The target was a TlpA family protein disulfide reductase from Aliikangiella, or possibly one domain of it. The site lay mostly on its loops, which offered aromatic and aliphatic side chains, several acidic groups and exposed backbone. The binder was a helical miniprotein of 75 residues. All structures and binding outcomes described here were predicted by computation, not measured.

Target sequence: MIVNQSDKQKNFTQIRKTIAYKFTLILFMNALFLAGCSQNGEFMLMNGEKRSLDDYQGSWVVVNFWAEWCAPCLEEVPELNKIHGTSADQPIQVIGVSFDPLENQQITAIINKWKIKYPVMASDPVPILPFGLPAQLPTNYLINPQGEVVEKLIGKQSAETILKAIGRTKNKN

Starting binder sequence: MYEEALRFFLTESFRRFALEHPEAMRRRLRAKEKFLEKYGRRSGEAYRIYLEYSVFYPAMRYVFDRIMAEAEAAQ

Predicted starting complex, target first:
Amino acid sequence: MIVNQSDKQKNFTQIRKTIAYKFTLILFMNALFLAGCSQNGEFMLMNGEKRSLDDYQGSWVVVNFWAEWCAPCLEEVPELNKIHGTSADQPIQVIGVSFDPLENQQITAIINKWKIKYPVMASDPVPILPFGLPAQLPTNYLINPQGEVVEKLIGKQSAETILKAIGRTKNKN
Amino acid sequence: MYEEALRFFLTESFRRFALEHPEAMRRRLRAKEKFLEKYGRRSGEAYRIYLEYSVFYPAMRYVFDRIMAEAEAAQ
């Protein structure tokens, strides 16, 4: 039995190339899957910026659901204005979300009329969030600096009640 | 789910807004119908959100129509 040295060398080279190609494909496929896995959703702000809740890590986030026909929602606006952009142990960001799917012109008019000073999401494209529509208004979702939803605040809030909610949830290890 | 959606709109603030701004309310109902039409052909998370809105919109229209009918009967 005569085995050609050139044939053995070609077979080893071919096997190495096949293995390298498979590892490259596996690494490439894994990178694509990881890049496509966002669990905290995506939304458009009224200023045209595309964001996700992951962009707010390092900050407390208050996601505020409101409607123009909801009087206690509108009564909250001055309190939310007071807390937006301030700090507890970390910065505090407020983001408004209209319960009604509104056109941008309608949202802009409400922002101006009610003096909303924090960012508001556009209704279109529909915000993708890790929670559904609330069953009551107003509802505020509190998200910690690690991006976890830590509290659902049902009903009208004040700057003080939000700060107290932050205080009772910030030491969760 | 539909009963909870009806209660969602059975508030004094909703009633007052409907009576004071009926054309604004009608525009919102038309915009919501357009929104449902756009998202009724989607999939994934957008379709889940559509399903939630598809319960709230009939309830909102029903409560609004009742408020308007009662206001007309009282004139």

In the starting model, binder helices 1 and 2 gathered around the target's Trp69. Helix 3 ran past the target's Glu68, Asp100, Pro101 and Asp124, while helix 4 lay against its Phe99, Val126, Ile128 and Leu133. Each step below mutated the binder and was compared with the parent sequence, meaning the best design up to that point.

## Step 1: Phe35 and Ile49

Phe35 to Met in helix 3, together with Ile49 to Leu in helix 4, was expected to hurt binding. Met35 kept the ring's contacts with the target's Pro101 and Val126 and also reached Ser123 and Asp124. Leu49 stayed on Val126 but lost Ile128. Elsewhere a few new contacts formed, but the binder's Tyr53 lost its hydrogen bond to the backbone of the target's Phe99. Those losses may have outweighed the gains, although neither mutation could be blamed individually. The parent sequence was kept.

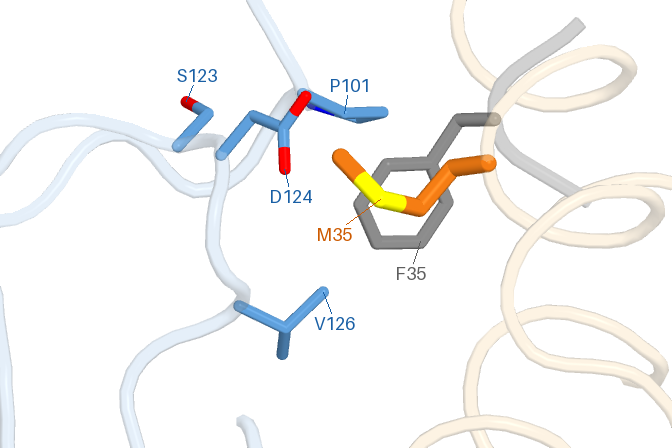
Phe35 to Met beside the target's Pro101, Ser123, Asp124 and Val126, with the old side chain in gray, the new one in orange and target residues in blue. Dashes in these pictures mark polar contacts in a single prediction; a bond that most other predictions lack is treated as absent in the text.

## Step 2: Phe17

Changing Phe17 to Met in helix 2 was expected to hurt greatly. The phenylalanine had rested against the target's Glu68 and Trp69. With methionine, the binder could not be placed on the target with confidence, so there were no reliable new contacts to read. Methionine is hydrophobic too, but a flexible chain may have been a poor substitute for a flat, rigid ring. The mutation was dropped.

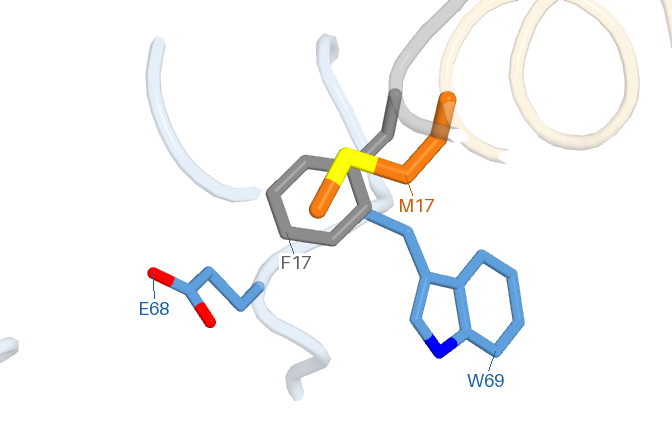
Phe17 to Met, with the target's Glu68 and Trp69.

## Step 3: Ala31

Ala31 to Ser, in helix 3, was expected to help. The alanine had only grazed the target's Pro101, whereas the serine made a hydrogen bond to the target's Gln106. The binder's Lys38 also settled against the target's Asp124. Serine adds a hydroxyl with very little bulk, which probably suited an underused position within reach of a polar amide. This design became the parent sequence.

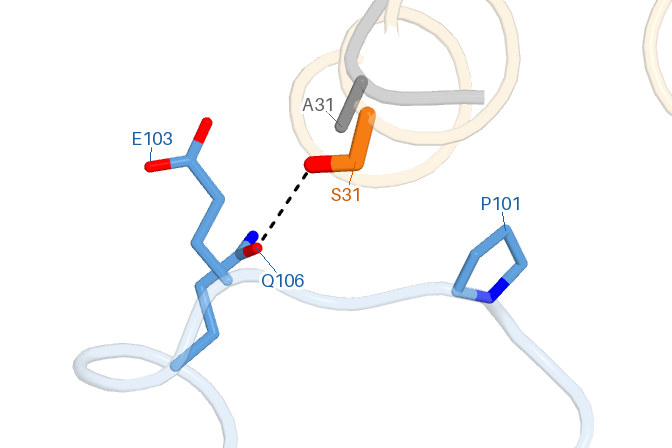
Ala31 to Ser, with the target's Pro101, Glu103 and Gln106.

## Step 4: Glu52

Replacing Glu52 with Val in helix 4 was expected to hurt. The glutamate had both leaned on the target's Leu133 and hydrogen bonded to its backbone. Valine still touched Leu133, but its side chain cannot form a hydrogen bond, and the binder's Phe56 lost contact with the same leucine. A looser hold on this loop was a plausible cause, and the parent sequence kept Glu52.

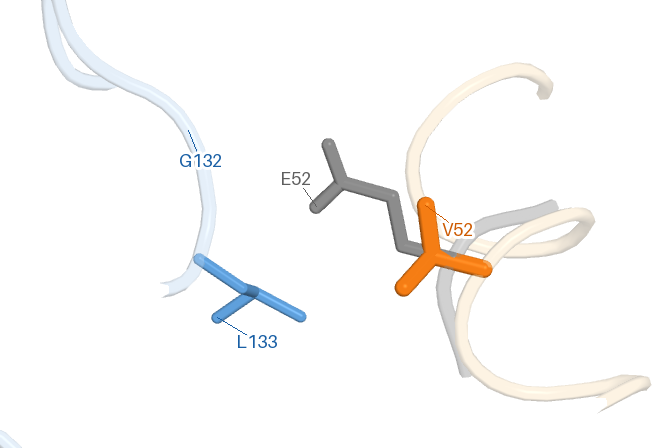
Glu52 to Val, with the target's Gly132 and Leu133.

## Step 5: Phe9

Phe9 to Ala, in helix 1, was expected to hurt severely. The ring had lain against the target's Trp69, and alanine made no lasting contact with the target. The binder's Ser13 also lost its hydrogen bond to the Trp69 backbone, and Phe56 came away from the target's Leu133. New contacts, from the binder's Met60 to Trp69 and from Tyr53 to the target's Phe99, did not compensate. Removing the ring probably unsettled the cluster around the tryptophan, and Phe9 was retained.

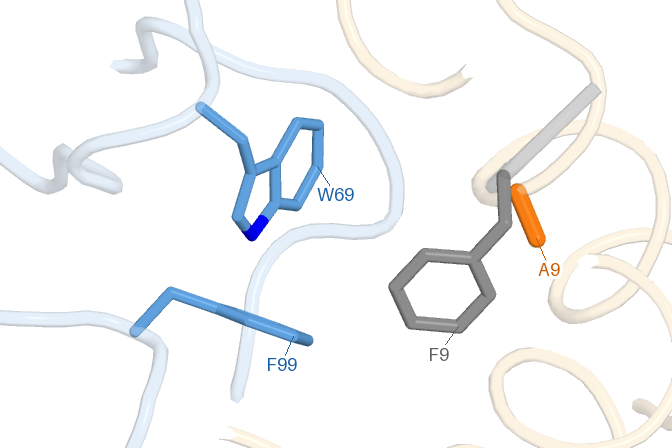
Phe9 to Ala, with the target's Trp69 and Phe99.

## Step 6: Phe17

When Phe17 was changed to Glu, the mutation was expected to hurt badly. Glutamate still touched the target's Trp69 but lost the contact with Glu68. It also put a negative charge near that acidic residue, in place of a nonpolar ring. Charge repulsion and poorer cover for the tryptophan could both have contributed. The parent sequence was unchanged.

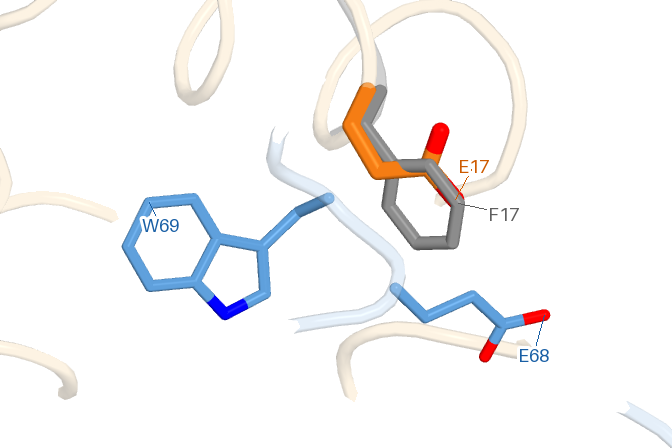
Phe17 to Glu, with the target's Glu68 and Trp69.

## Step 7: Lys38

Lys38 to His, in helix 3, was expected to hurt a great deal. Lysine had lain against the target's Asp124 and formed a salt bridge with it. Histidine, which is shorter and mostly uncharged at neutral pH, held no stable contact with the target. The hydrogen bond from the binder's Ser31 to the target's Gln106 disappeared as well, suggesting that the long, positive side chain had helped to seat this helix. Lys38 stayed.

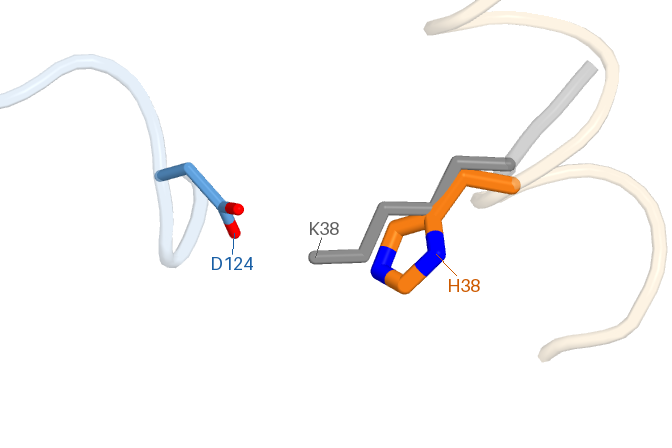
Lys38 to His, with the target's Asp124.

## Step 8: Phe8 and Arg48

The pairing of Phe8 to Tyr in helix 1 with Arg48 to Met in helix 4 was expected to hurt heavily. Tyr8 gained hydrogen bonds to the target's backbone at Pro134, Ala135 and Gln136, but lost contact with Phe99. Arg48 had scarcely reached the target's Leu129, while Met48 lay on Leu133.

Other binder residues paid a price: Met25 left the target's Trp69, Glu45 left Ile128, and Glu52 lost its hydrogen bond to the Leu133 backbone. These scattered losses may have outweighed the new bonds, but this step alone could not separate the two mutations. Neither was kept.

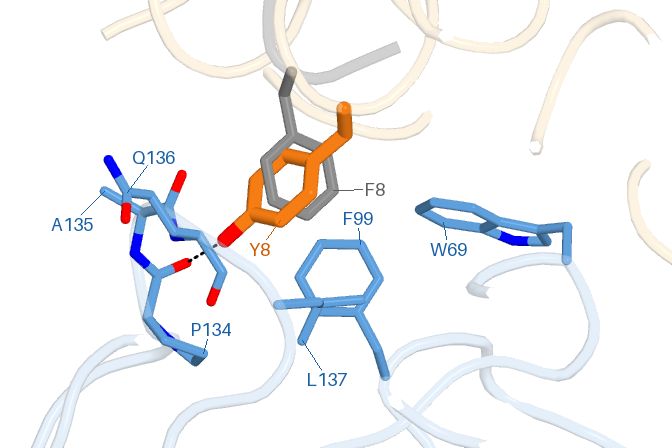
Phe8 to Tyr, with the target's Trp69, Phe99 and Pro134 through Leu137.

## Step 9: Phe17

Substituting Ser for Phe17 was expected to hurt. Serine touched the target's Trp69 but no longer reached Glu68. The binder's Arg28 came into contact with Trp69, while Ser13 lost its hydrogen bond to that residue's backbone. A small polar group probably could not replace the ring's broad surface. The penalty was milder than with methionine or glutamate, so side-chain size alone did not explain this position. Phe17 remained.

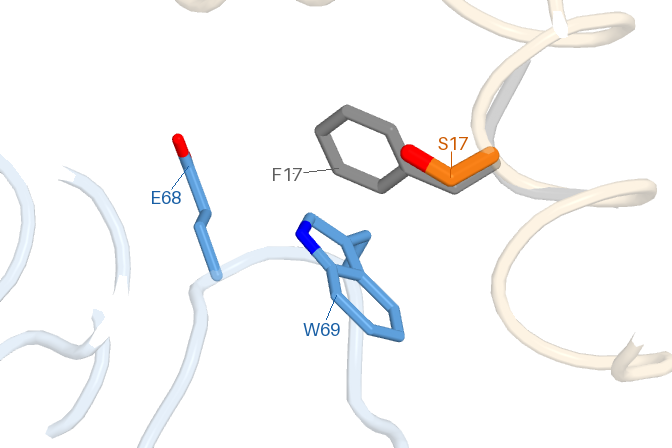
Phe17 to Ser, with the target's Glu68 and Trp69.

## Step 10: Arg27 and Glu52

Arg27 to Lys in helix 3, combined with Glu52 to Asp in helix 4, was expected to hurt. Position 27 only brushed the target's Gln106 with either side chain. Asp52, like the longer glutamate, touched the target's Leu133 and hydrogen bonded to its backbone. Both mutations preserved charge, and the contacts did not explain the outcome. The pair was discarded.

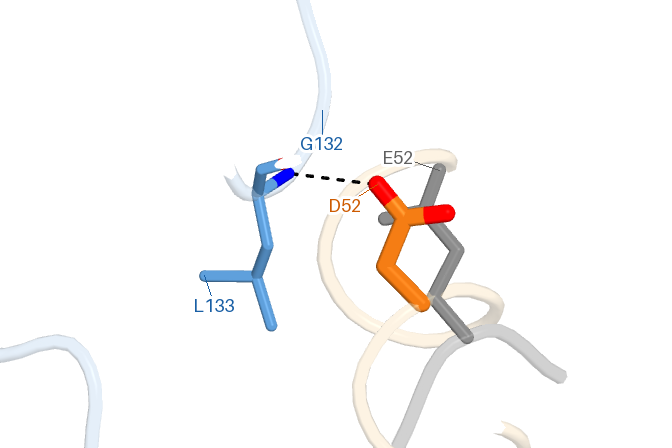
Glu52 to Asp, with the target's Gly132 and Leu133.

## Step 11: Phe8

Made by itself, Phe8 to Tyr was expected to make little difference. Tyrosine kept the phenylalanine's contacts, this time including the target's Phe99, and added backbone hydrogen bonds to Pro134, Ala135 and Gln136. Meanwhile the binder's Glu52 traded both its contact and its hydrogen bond with the target's Leu133 for contact with Pro101, and Ile49 left Val126. Gains and losses may have cancelled.

The comparison suggested that the large penalty in step 8 came from Arg48 to Met, alone or in combination with the tyrosine. The parent sequence kept Phe8.

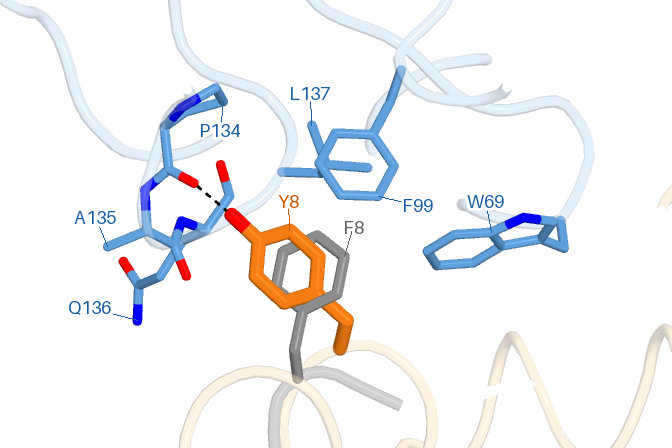
Phe8 to Tyr as a single mutation, with the target's Trp69, Phe99 and Pro134 through Leu137.

## Step 12: Arg28 and Ser54

Together, Arg28 to Lys in helix 3 and Ser54 to Lys in helix 4 were expected to help. Lys28 preserved the arginine's salt bridge with the target's Glu68 and also fitted against Glu68 and Trp69. Position 54 had no persistent target contact before or after. The closer fit at position 28 was a possible explanation, but Lys54 might have acted through helix stability or overall charge, so the credit could not be divided. Both entered the parent sequence.

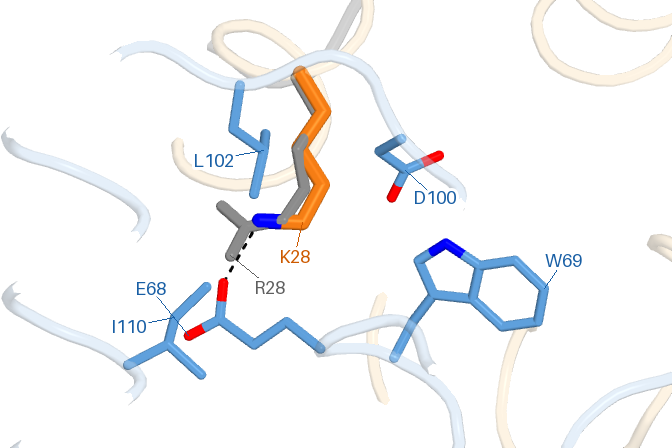
Arg28 to Lys, with the target's Glu68, Trp69, Asp100, Leu102 and Ile110.

## Step 13: Phe17

Phe17 to Tyr was expected to hurt. Tyrosine kept the contacts with the target's Glu68 and Trp69 and even added a hydrogen bond to Glu68, so the contacts alone did not account for the result. One possibility was that shielding the polar groups from water cost more than the bond repaid. With methionine, glutamate, serine and tyrosine all faring worse, this position appeared to prefer a wholly nonpolar ring, and phenylalanine stayed.

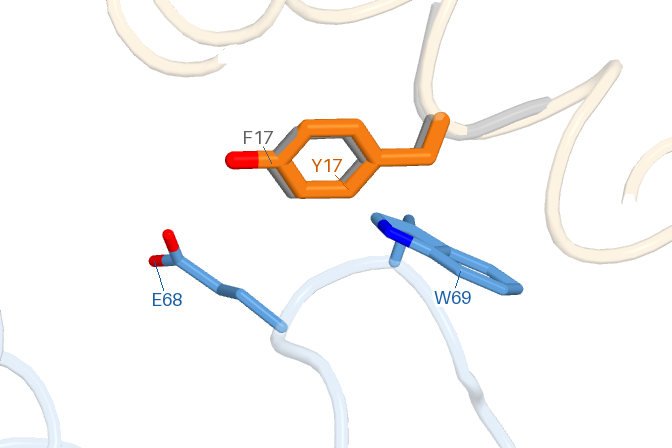
Phe17 to Tyr, with the target's Glu68 and Trp69.

## Step 14: Ser13 and Glu52

Introducing Ser13 to Arg in helix 2 along with Glu52 to Met in helix 4 was expected to hurt sharply. Serine had hydrogen bonded to the target's Trp69 backbone and touched Ala71. The much longer arginine gave up both, instead contacting Leu137 and bonding to its backbone. Met52 stayed against the target's Gly132 and Leu133 but lacked the glutamate's hydrogen bond.

The binder's Glu45 and Ile49 also lost the target's Ile128, and Phe56 lost Leu133. Two regions of the interface seemed to have loosened at once, with each mutation's share unknown. Neither was carried forward.

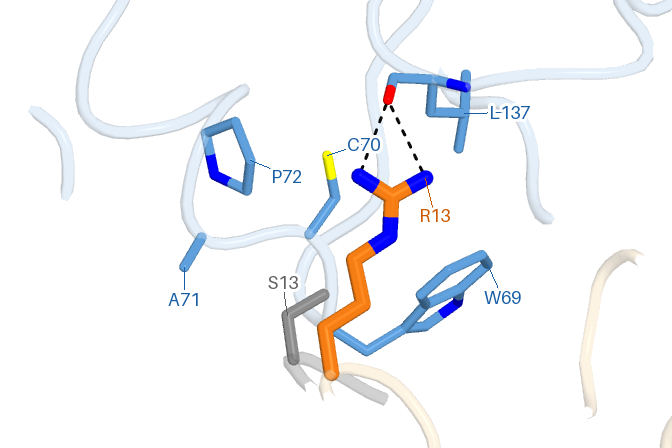
Ser13 to Arg, with the target's Trp69, Cys70, Ala71, Pro72 and Leu137.

## Step 15: Lys32

Lys32 to Tyr, in helix 3, was expected to help greatly. Lysine had formed a salt bridge with the target's Asp100 and touched Asp100 and Pro101. Tyrosine kept both contacts and replaced the salt bridge with a hydrogen bond. Nearby, the binder's Ser31 gained contact with the target's Leu102, and Tyr39 with Asp124.

Aromatic rings often stack well on proline, so tyrosine may have offered Pro101 a broader, firmer surface while still giving the aspartate a polar partner. Tyr32 joined the parent sequence.

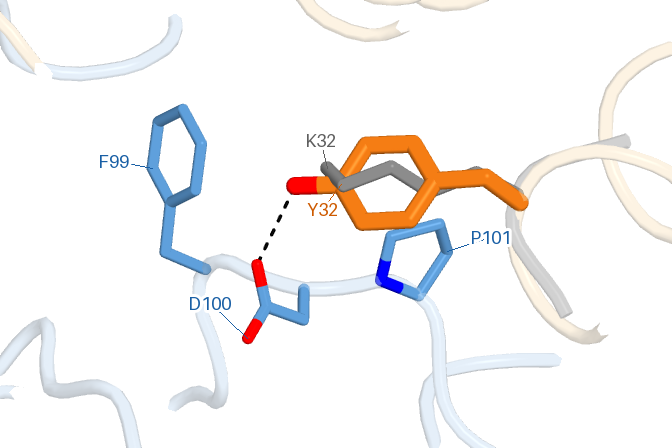
Lys32 to Tyr, with the target's Phe99, Asp100 and Pro101.

## Step 16: Arg27 and Lys28

Arg27 to Gln with Lys28 to Val, both in helix 3, was expected neither to help nor to hurt appreciably. Position 27 remained at the fringe of the target's Gln106. Val28 lost the salt bridge with the target's Glu68 and the contacts with Glu68 and Trp69, but kept Leu102 and gained Asp100. The salt bridge therefore seemed dispensable in this setting, perhaps because the new packing offset its loss. The parent sequence stood.

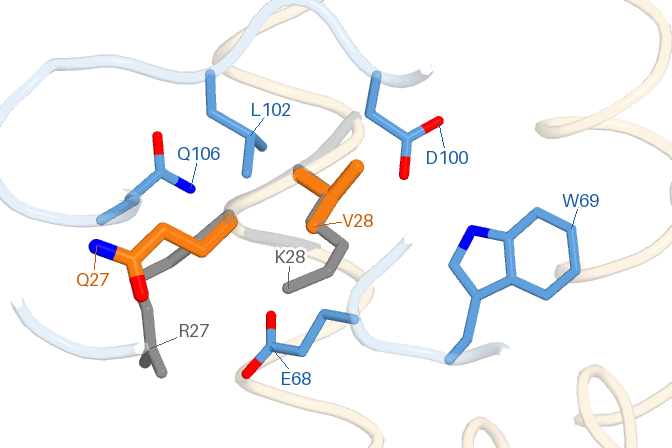
Lys28 to Val and Arg27 to Gln, with the target's Glu68, Trp69, Asp100, Leu102 and Gln106.

## Step 17: Lys34

Exchanging Lys34 for Arg in helix 3 was expected to leave binding essentially unchanged. Each side chain formed a salt bridge with the target's Glu103, so either long, positive residue appeared to serve. Lys34 was retained.

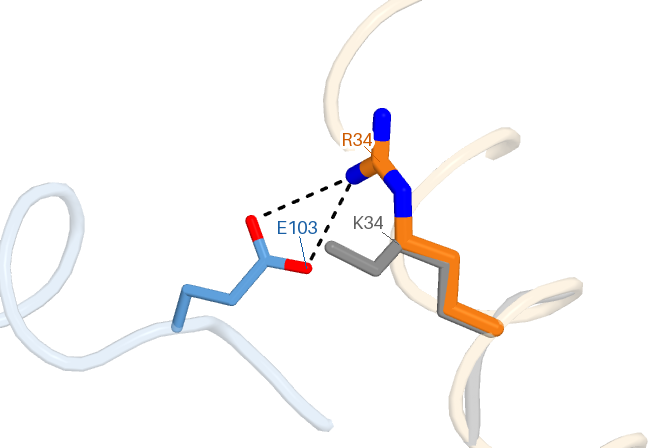
Lys34 to Arg, with the target's Glu103.

## The resulting design

The best design was the one from step 15, carrying Arg28 to Lys, Ala31 to Ser, Lys32 to Tyr and Ser54 to Lys. It was predicted to bind far better than the starting sequence, and its interface was modelled with confidence.

Final binder sequence: MYEEALRFFLTESFRRFALEHPEAMRRKLRSYEKFLEKYGRRSGEAYRIYLEYKVFYPAMRYVFDRIMAEAEAAQ

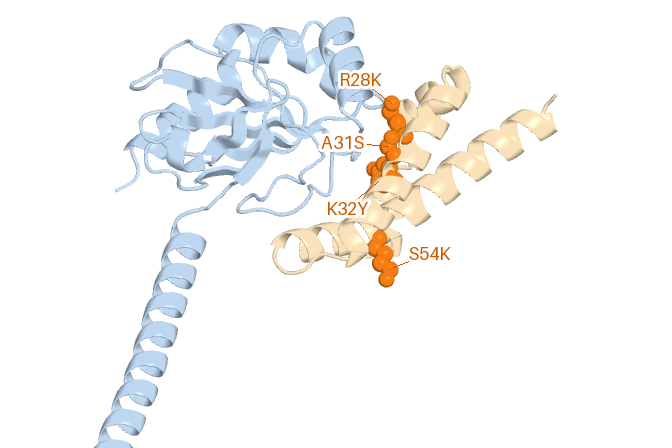
The whole final complex, with the target in pale blue, the binder in pale orange and the side chains that differ from the start as orange spheres.

## What the target wanted from a binder

The predictions favored aromatic cover for the target's Trp69, supplied by the binder's Phe8, Phe9, Phe14 and Phe17. Shrinking Phe9 was costly, and every replacement tried for Phe17 was unfavorable, whereas position 8 tolerated tyrosine. The small Ser13 bonded to the Trp69 backbone and was replaced only in an unfavorable pair.

Along helix 3, the predictions favored a small hydroxyl at position 31 for the target's Gln106, tyrosine at 32 for Asp100 and Pro101, and lysine over histidine at 38 for Asp124. Position 34 accepted lysine or arginine opposite Glu103. Lys28 was favored together with Lys54, though its salt bridge did not appear essential.

The binder's Phe35, Tyr39, Ile49, Tyr53 and Phe56 together covered the target's Phe99, Pro101, Val126, Ile128 and Leu133, and the models gave no reason to change them. Glutamate remained the preferred residue at position 52, beside the Leu133 backbone. Overall, the predictions argued against stripping rings from around Trp69, placing an acid at position 17, loosening helix 4, or assuming that an added hydrogen bond would by itself improve a design.